# Building a minibinder around a phenylalanine

Let us begin with a phenylalanine. It sits in a helix of our target, a DUF3310 domain-containing protein from Bifidobacterium, and offers its aromatic ring to the binder amid tyrosines, a tryptophan and several positively charged side chains. Facing it is a helical minibinder of 63 residues.

The target sequence: MNKHWVNDPINSPDHYTRSHPGMECIDLTVDTSFCMGNAIKYLWRYHSKGRPVEDLEKARWYLCRCIERGERIAWTRQQRDMLSRLIGQAETVVDCPEYRVWRGIALGDLDSALYDLDQLIEQEENQ

The starting design: MTYEEFEKEFRKIWEEAGVYNEELFDDAVDFIYENWFLNPEYTLEDVKERFKEAIEIAKEEQS

Predicted starting complex, target first:
């Protein structure tokens, strides 16, 4: 897996890929648990990889670990602002449950996020 | 410390723990390097403690 901590053309076959312009995934995942950080990372990036179902299943795997571990999340105001932007961007896609996954994460309702993530995976599998 | 030096240090810990999963290792090292880099108060010992969570998860995946 390629690293992204400097704008690095090696991480893209032709060009670098950005899933959410104007935001950096690391700014949301700093100080999260390992599992929550990686769940967010894979959910953040699934559009930009050639294997979206695989990435969403990885996000699911980490989200399940968060639930099993009883993780509770207290987002800072900056992180909540970022999550609101992610929700708003995802809401522009008609009949897509992605925004509900982000909303569940933002509210700390991880069971709801998991339910909606399963709907998103099913939708991606039918595309 | 460079990312390469960081990875080499944590590769030793990963191997000593008997876990095998290159993708999970990459996820783990990225996570702790980003946290260490962004939190100048953190020492290498602090991030080693955080790295143990990834090792536990890797062991579960192998069982």
């Amino acid at each position: 897996m390629n690293k992204h901590w400097v704008n690095d053309p090696i991480n893209s076959p032709d060009h670098y890929t950005r899933s959410h312009p104007g935001m950096e995934c690391i700014d949301l995942t700093v100080d999260t648990s390992f599992c929550m950080g990686n769940a967010i990372k894979y959910l953040w990036r699934y559009h930009s990889k050639g294997r979206p179902v695989e990435d969403l299943e990885k996000a699911r795997w980490y989200l399940c670990r968060c639930i099993e571990r009883g993780e509770r999340i207290a987002w800072t105001r900056q992180q909540r602002d970022m999550l609101s932007r992610l929700i708003g961007q995802a809401e522009t896609v008609v009949d897509c449950p992605e925004y509900r996954v982000w909303r569940g994460i933002a509210l700390g309702d991880l069971d709801s996020a998991l339910y909606d993530l399963d709907q998103l995976i099913e939708q991606e599998e039918n595309q | 410390m460079t990312y390469e030096e960081f990875e080499k240090e944590f590769r030793k810990i990963w191997e000593e723990a008997g876990v095998y999963n290159e993708e999970l290792f990459d996820d783990a090292v990225d996570f702790i390097y980003e946290n260490w880099f962004l939190n100048p108060e953190y020492t290498l010992e602090d991030v080693k403690e955080r790295f143990k969570e990834a090792i536990e998860i890797a062991k579960e995946e192998q069982s």

That phenylalanine is target F34, and the binder's second and third helices both rest against it. Each trial mutates the parent sequence, meaning the best design so far, and is judged against it. Every structure and every effect on binding here is a computed prediction, not a measurement.

## 1. L to M at position 38

We start in the binder's second helix, where L38 lies against target I26 and V30, and change it to methionine. Predicted binding is improved, and M38 enters the parent sequence. The methionine keeps the contact with I26 and finds no new partner, so the contacts alone do not explain the gain. Perhaps its flexible, unbranched chain fits this hydrophobic patch more comfortably.

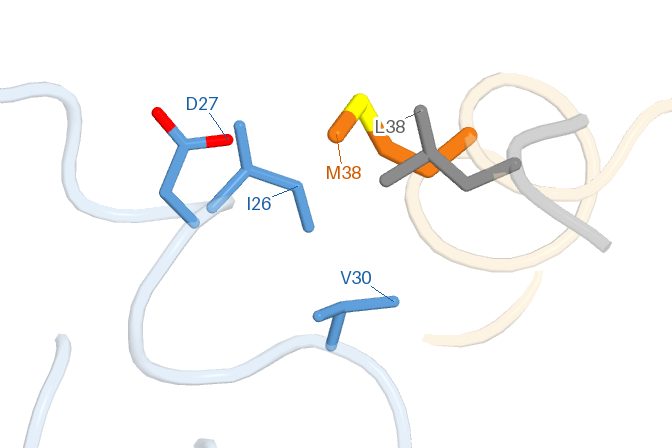
L to M at position 38 beside target I26, D27 and V30, with the old side chain gray, the new one orange and target residues blue. The close-ups each come from a single predicted structure, whose polar contacts are dashed; a bond that most other predictions lack is treated as absent in the text.

## 2. F to L at position 31

In the same helix, binder F31 rests on target S33 and F34. What happens with leucine? The predicted effect is negative. L31 touches only F34, and binder Y42 loses a hydrogen bond to target D31. Salt bridges rearrange too, but a likely cause is that leucine covers less surface than the broad ring.

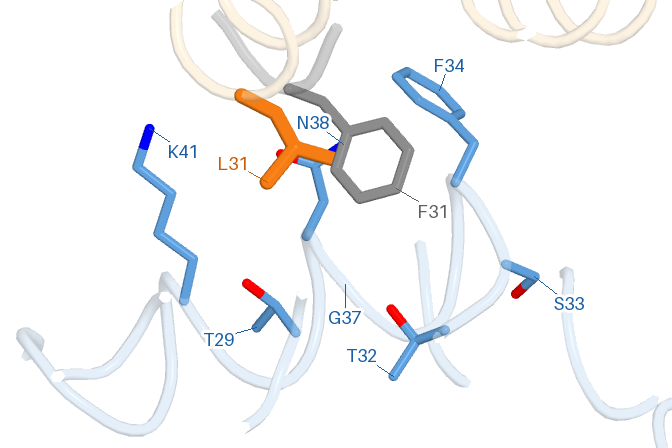
F to L at position 31, with target S33, F34, G37 and their neighbors.

## 3. A to F at position 54

Over in the third helix, binder A54 touches target F34 with just a methyl group. We make it a phenylalanine, and the result is a large predicted loss. F54 still meets F34, but the neighboring binder E53 no longer does. The extra bulk probably props the helix away from the target.

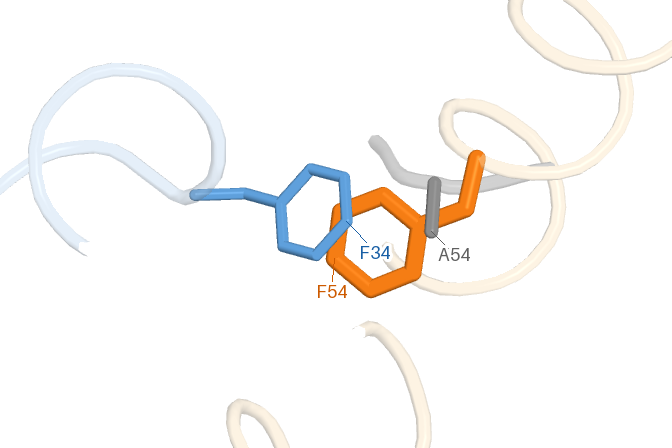
A to F at position 54, with target F34.

## 4. E to D at position 23 and F to L at position 31

Both mutations lie in the second helix. Binder E23 forms a salt bridge with target K58, while F31 contacts target S33 and F34. Together they are predicted to impair binding. The shorter D23 hardly reaches K58, L31 trades S33 for G37, and binder Y42 again loses target D31. Since L31 alone already brings a predicted loss, we cannot say what D23 contributes.

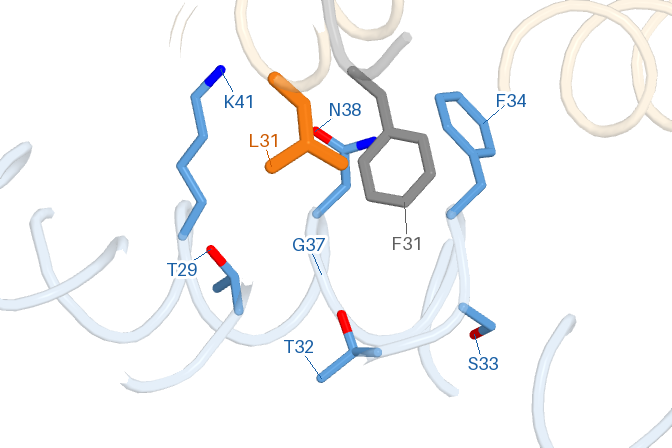
F to L at position 31, one of the paired mutations, with target S33, F34, G37 and their neighbors.

## 5. D to L at position 27

Binder D27, in the second helix, is well connected. It forms a salt bridge with target K41, hydrogen-bonds to target Y42 and Y62, and lies against F34. With leucine in its place, predicted affinity decreases sharply. The model cannot place this binder reliably, so we have no new contacts to read. Leucine is similar in size but has neither charge nor hydrogen-bonding groups, and presumably leaves those polar partners unsatisfied.

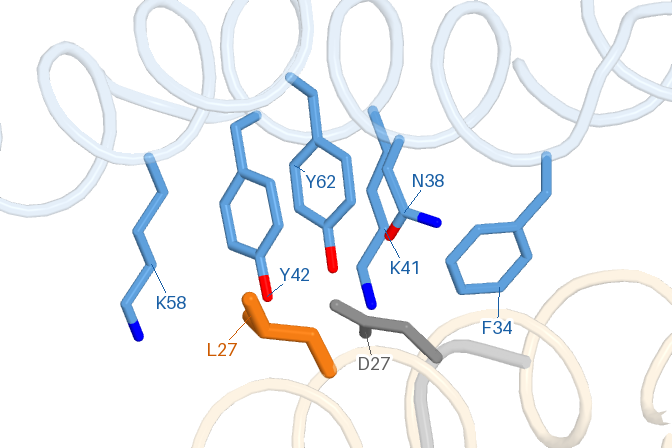
D to L at position 27, with target residues including K41, Y42 and Y62.

## 6. D to Q at position 27

Now we give the same position glutamine, setting a longer, neutral amide where the aspartate meets target K41, Y42 and Y62. Predicted binding is reduced, though less severely than with leucine. Q27 keeps the hydrogen bond to Y62 but loses Y42 and K41, and binder E23 parts from target K58. Polarity seems to do part of the job, with the short, charged carboxylate needed for the rest.

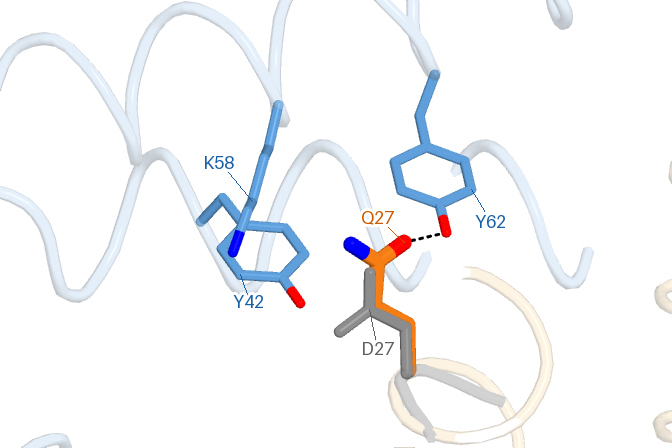
D to Q at position 27, with target Y42, K58 and Y62 and the old binder superimposed on the new pose.

## 7. F to L at position 31 and K to Q at position 52

Here a mutation of binder F31, which rests on target S33 and F34, is paired with one at K52, a third-helix residue with no stable target contact. We see a predicted loss. L31 now touches only G37, and Q52 stays clear of the target. The salt bridge to target K41 passes from binder D27 to binder E34. The result resembles that of L31 alone, and the glutamine's own effect is not isolated.

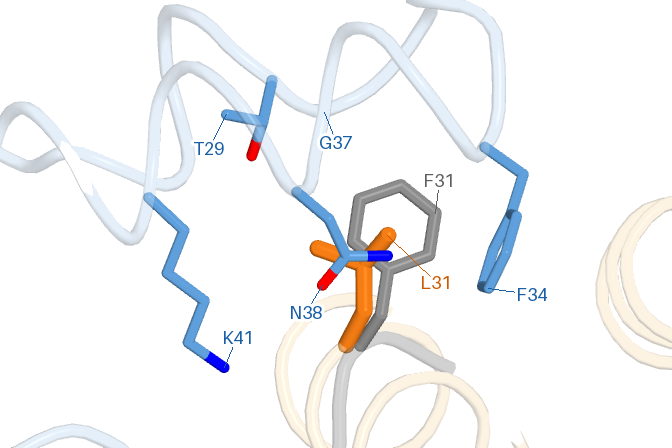
F to L at position 31, with target T29, F34, G37, N38 and K41 and the old binder superimposed on the new pose.

## 8. M to T at position 38

We return to binder M38, in contact with target I26, and substitute threonine. Predicted affinity decreases. T38 has no lasting contact with the target, although binder N35 now touches I26. Threonine is probably too short and too polar for this patch, and it is also a poorer helix former.

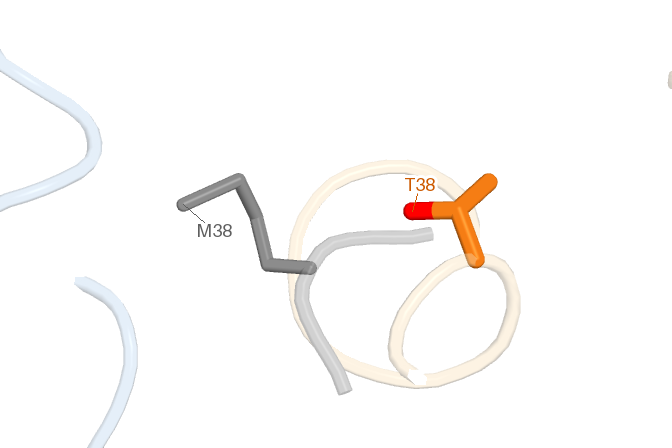
M to T at position 38, with the old binder superimposed on the new pose and no target residue near enough to draw.

## 9. D to Y at position 27

Next, tyrosine replaces binder D27, the partner of target K41, Y42 and Y62. The predicted effect is strongly negative, and no trustworthy arrangement of the complex emerges. Tyrosine can hydrogen-bond, but its hydroxyl sits at the far end of a bulky, neutral ring. As with leucine and glutamine, the likely problem is losing a compact carboxylate.

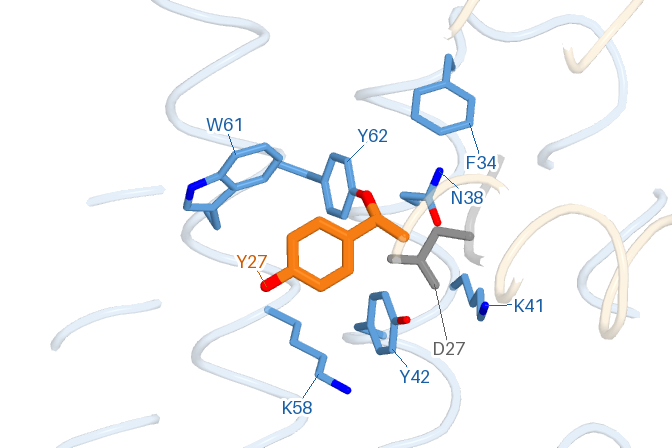
D to Y at position 27, with target residues including K41, Y42, W61 and Y62.

## 10. L to Y at position 24

Binder L24, in the second helix, nestles among target F34, W61 and Y62. Suppose we add a tyrosine to that aromatic cluster. This mutation is predicted to impair binding severely. Y24 keeps W61 and Y62 but loses F34, which suggests that the long, rigid ring cannot settle where leucine does.

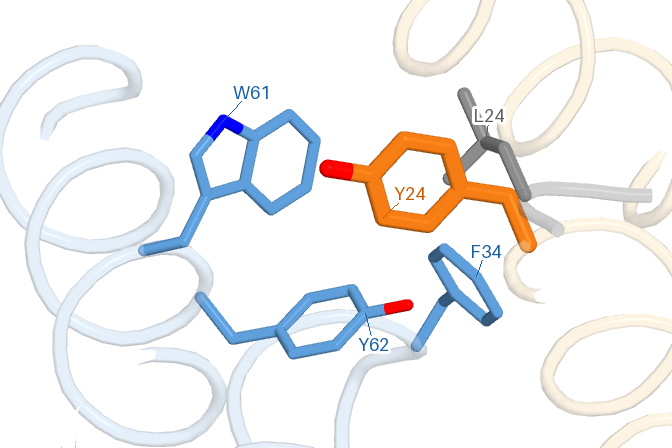
L to Y at position 24, with target F34, W61 and Y62.

## 11. A to L at position 54

Back at binder A54, directly against target F34, we try leucine. Predicted binding is greatly reduced. Just as with phenylalanine, the new side chain touches F34 while binder E53 loses its hold on it. An aromatic and an aliphatic replacement behave alike, so size is the probable culprit.

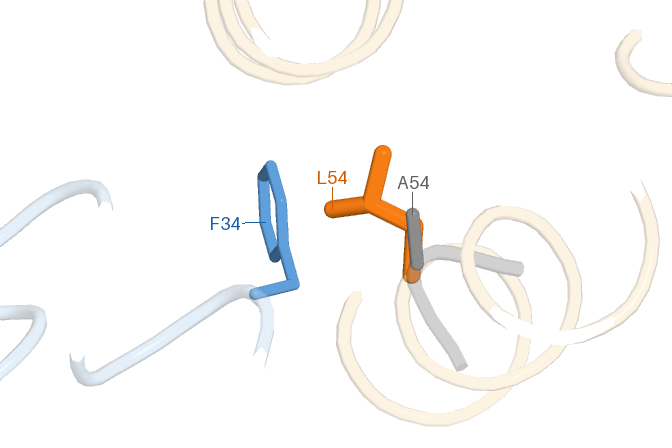
A to L at position 54, with target F34.

## 12. A to E at position 28

Another binder alanine, A28, meets target F34 from the second helix, and here it becomes glutamate. Predicted affinity decreases steeply, and the binder's placement is too uncertain to interpret. Glutamate would press both bulk and charge against a nonpolar ring. Either could be responsible, and this trial cannot separate them.

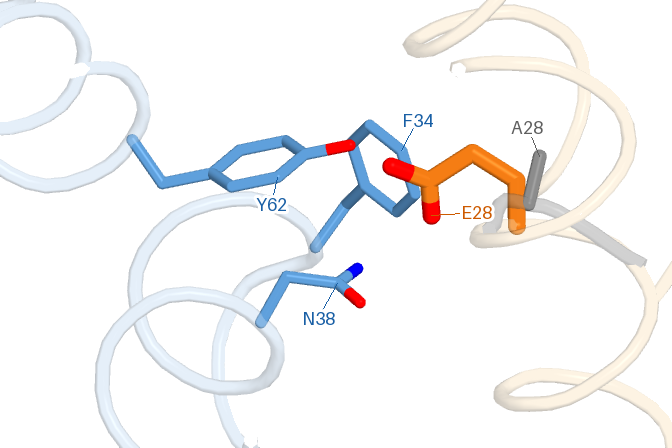
A to E at position 28, with target F34, N38 and Y62 and the variant superimposed on the earlier design's pose.

## 13. I to V at position 57

Binder I57, in the third helix, contacts target F34, C35 and W61. Valine shortens it by one carbon. The predicted effect is positive, and V57 joins M38 in the parent sequence. It keeps the same partners and adds target R69, perhaps because the smaller side chain lets the helix sit closer. Notice that binder D27 loses its salt bridge to target K41, so that particular pairing appears dispensable.

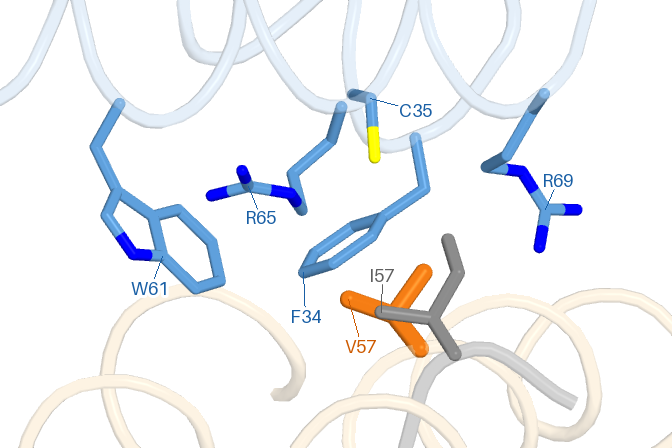
I to V at position 57, with target F34, C35, W61, R65 and R69.

## 14. M to G at position 38

In the current parent, binder M38 touches target I26 and V30. Glycine removes the side chain altogether, and the outcome is a predicted loss. G38 makes no consistent contact, and binder E34 also comes away from I26. Taken with threonine, this suggests that the position needs hydrophobic reach, though glycine may also loosen the helix.

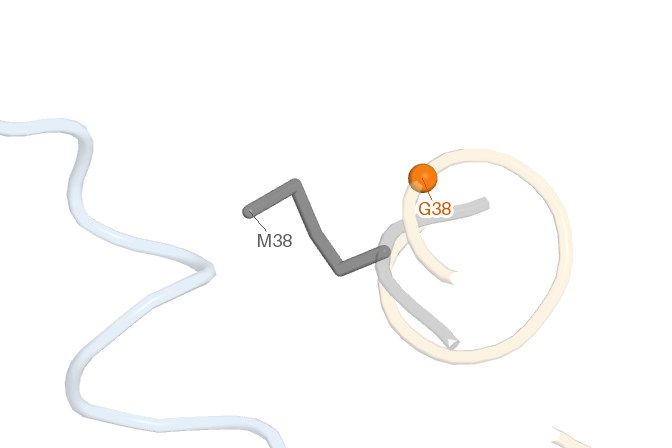
M to G at position 38, with the old binder superimposed on the new pose and no target residue near enough to draw.

## 15. E to N at position 53

Binder E53, in the third helix, lies against target F34. We exchange it for asparagine. Predicted binding is reduced. N53 only grazes the ring. Glutamate carries a short nonpolar stem beneath its charge, and the shorter asparagine probably offers too little of that surface.

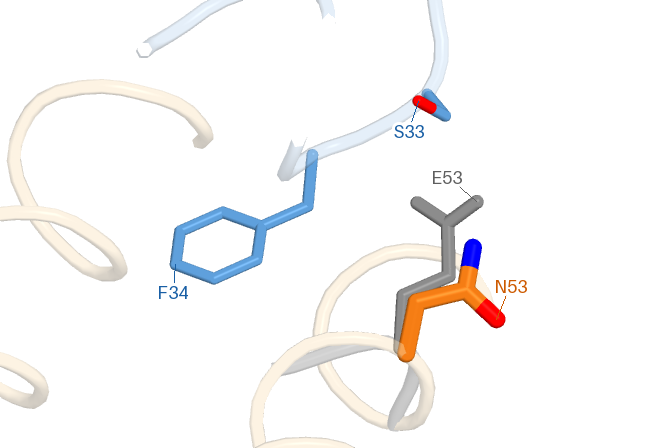
E to N at position 53, with target S33 and F34.

## 16. N to L at position 35 and N to S at position 39

Binder N35 sits in the second helix and N39 in the loop after it, and each only brushes target V30. They become leucine and serine. Predicted affinity increases, and both mutations are carried forward.

L35 rests on target I26 and V30, while S39 just skims them. The whole binder shifts: its R50 gains a hydrogen bond to the backbone of V30, its D27 pairs with target K58, and its E56 gives up a salt bridge to target R69. Covering a hydrophobic patch with leucine is a plausible explanation, but neither mutation is tested alone, so the credit stays with the pair.

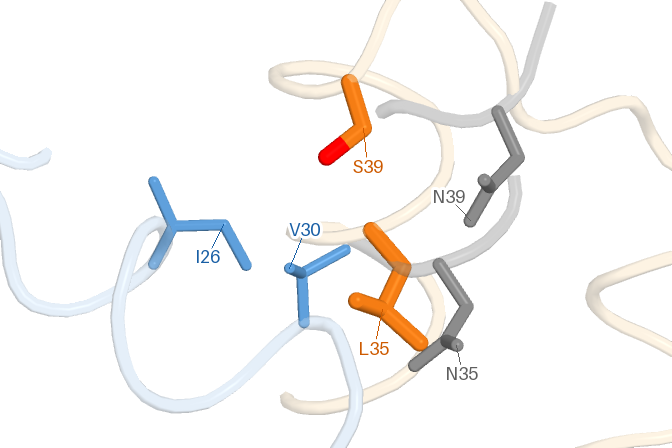
N to L at position 35 and N to S at position 39, with target I26 and V30.

## 17. F to L at position 31

In this new parent, binder F31 contacts only target F34. How does leucine fare in that setting? The predicted effect is negative. L31 also touches F34, and the binder shifts position. The partner is the same, so the explanation may lie in fit, with a flat ring seating the helix better than a branched chain.

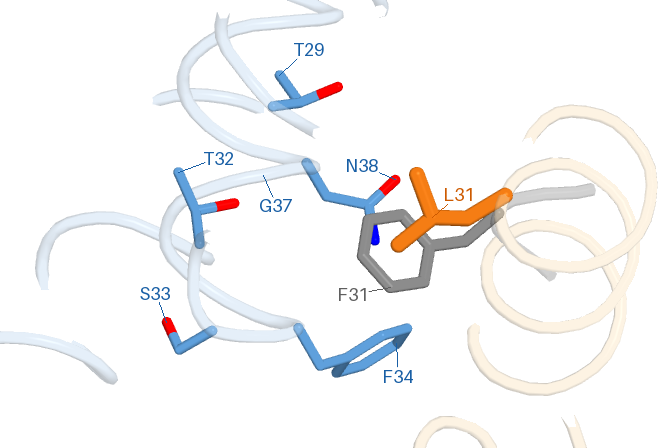
F to L at position 31, with target F34, G37, N38 and their neighbors.

## 18. L to I at position 24

Binder L24 still sits among target F34, W61 and Y62, and we swap it for its isomer, isoleucine. Predicted binding is essentially unchanged, and the parent keeps leucine. I24 lets go of Y62 but holds F34 and W61. Since tyrosine here loses F34 and brings a large predicted loss, F34 may be the more important partner.

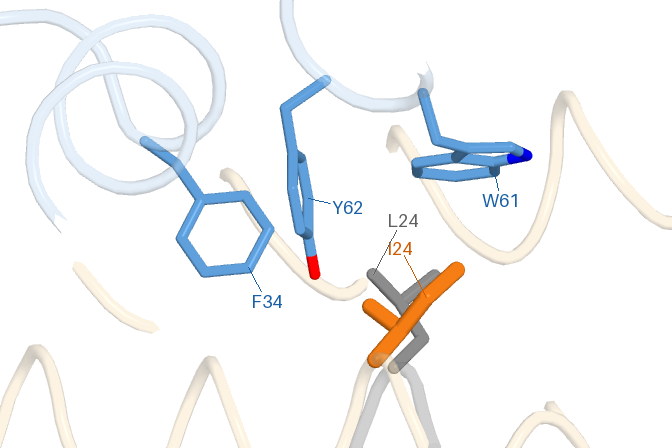
L to I at position 24, with target F34, W61 and Y62.

## The best design

The best design is the parent sequence from trial 16, carrying L35, M38, S39 and V57. Its predicted binding is greatly improved over the start, and its interface is modelled with confidence.

Its sequence: MTYEEFEKEFRKIWEEAGVYNEELFDDAVDFIYELWFMSPEYTLEDVKERFKEAIEVAKEEQS

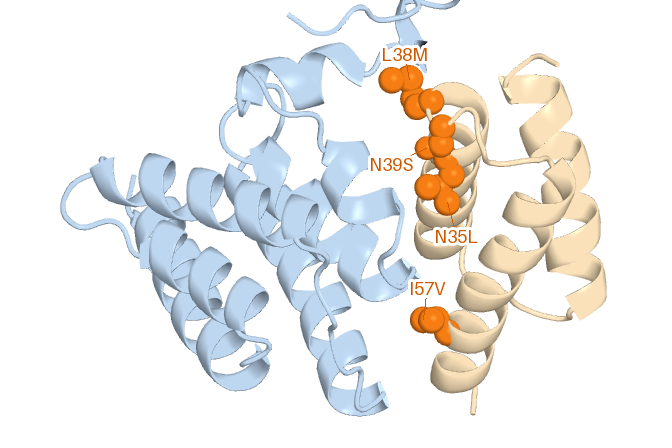
The whole final complex, with the target pale blue, the binder pale orange and the side chains that differ from the start as orange spheres.

## What this target wants

Above all, the predictions favor a close fit around target F34. On the binder, that means leucine or isoleucine at 24, phenylalanine at 31, alanine at 28 and 54, and glutamate rather than asparagine at 53. Beside them, valine is preferred to isoleucine at 57, against target C35 and W61.

They also favor aspartate at binder position 27, hydrogen-bonded to target Y42 and Y62 with a lysine within reach. Near target I26 and V30, they prefer hydrophobic cover: leucine at 35, tested only with serine at 39, and methionine at 38, although M38 has no clear contact in the final model. Binder R50 and Y42 hydrogen-bond to the target backbone, and binder E60 and E61 pair with target R69 and R65, but no trial mutates those positions.

What the predictions discourage is crowding F34 with bulk at 54, tyrosine at 24 or glutamate at 28. They likewise argue against giving up the carboxylate at 27, the ring at 31 or the long side chain at 38.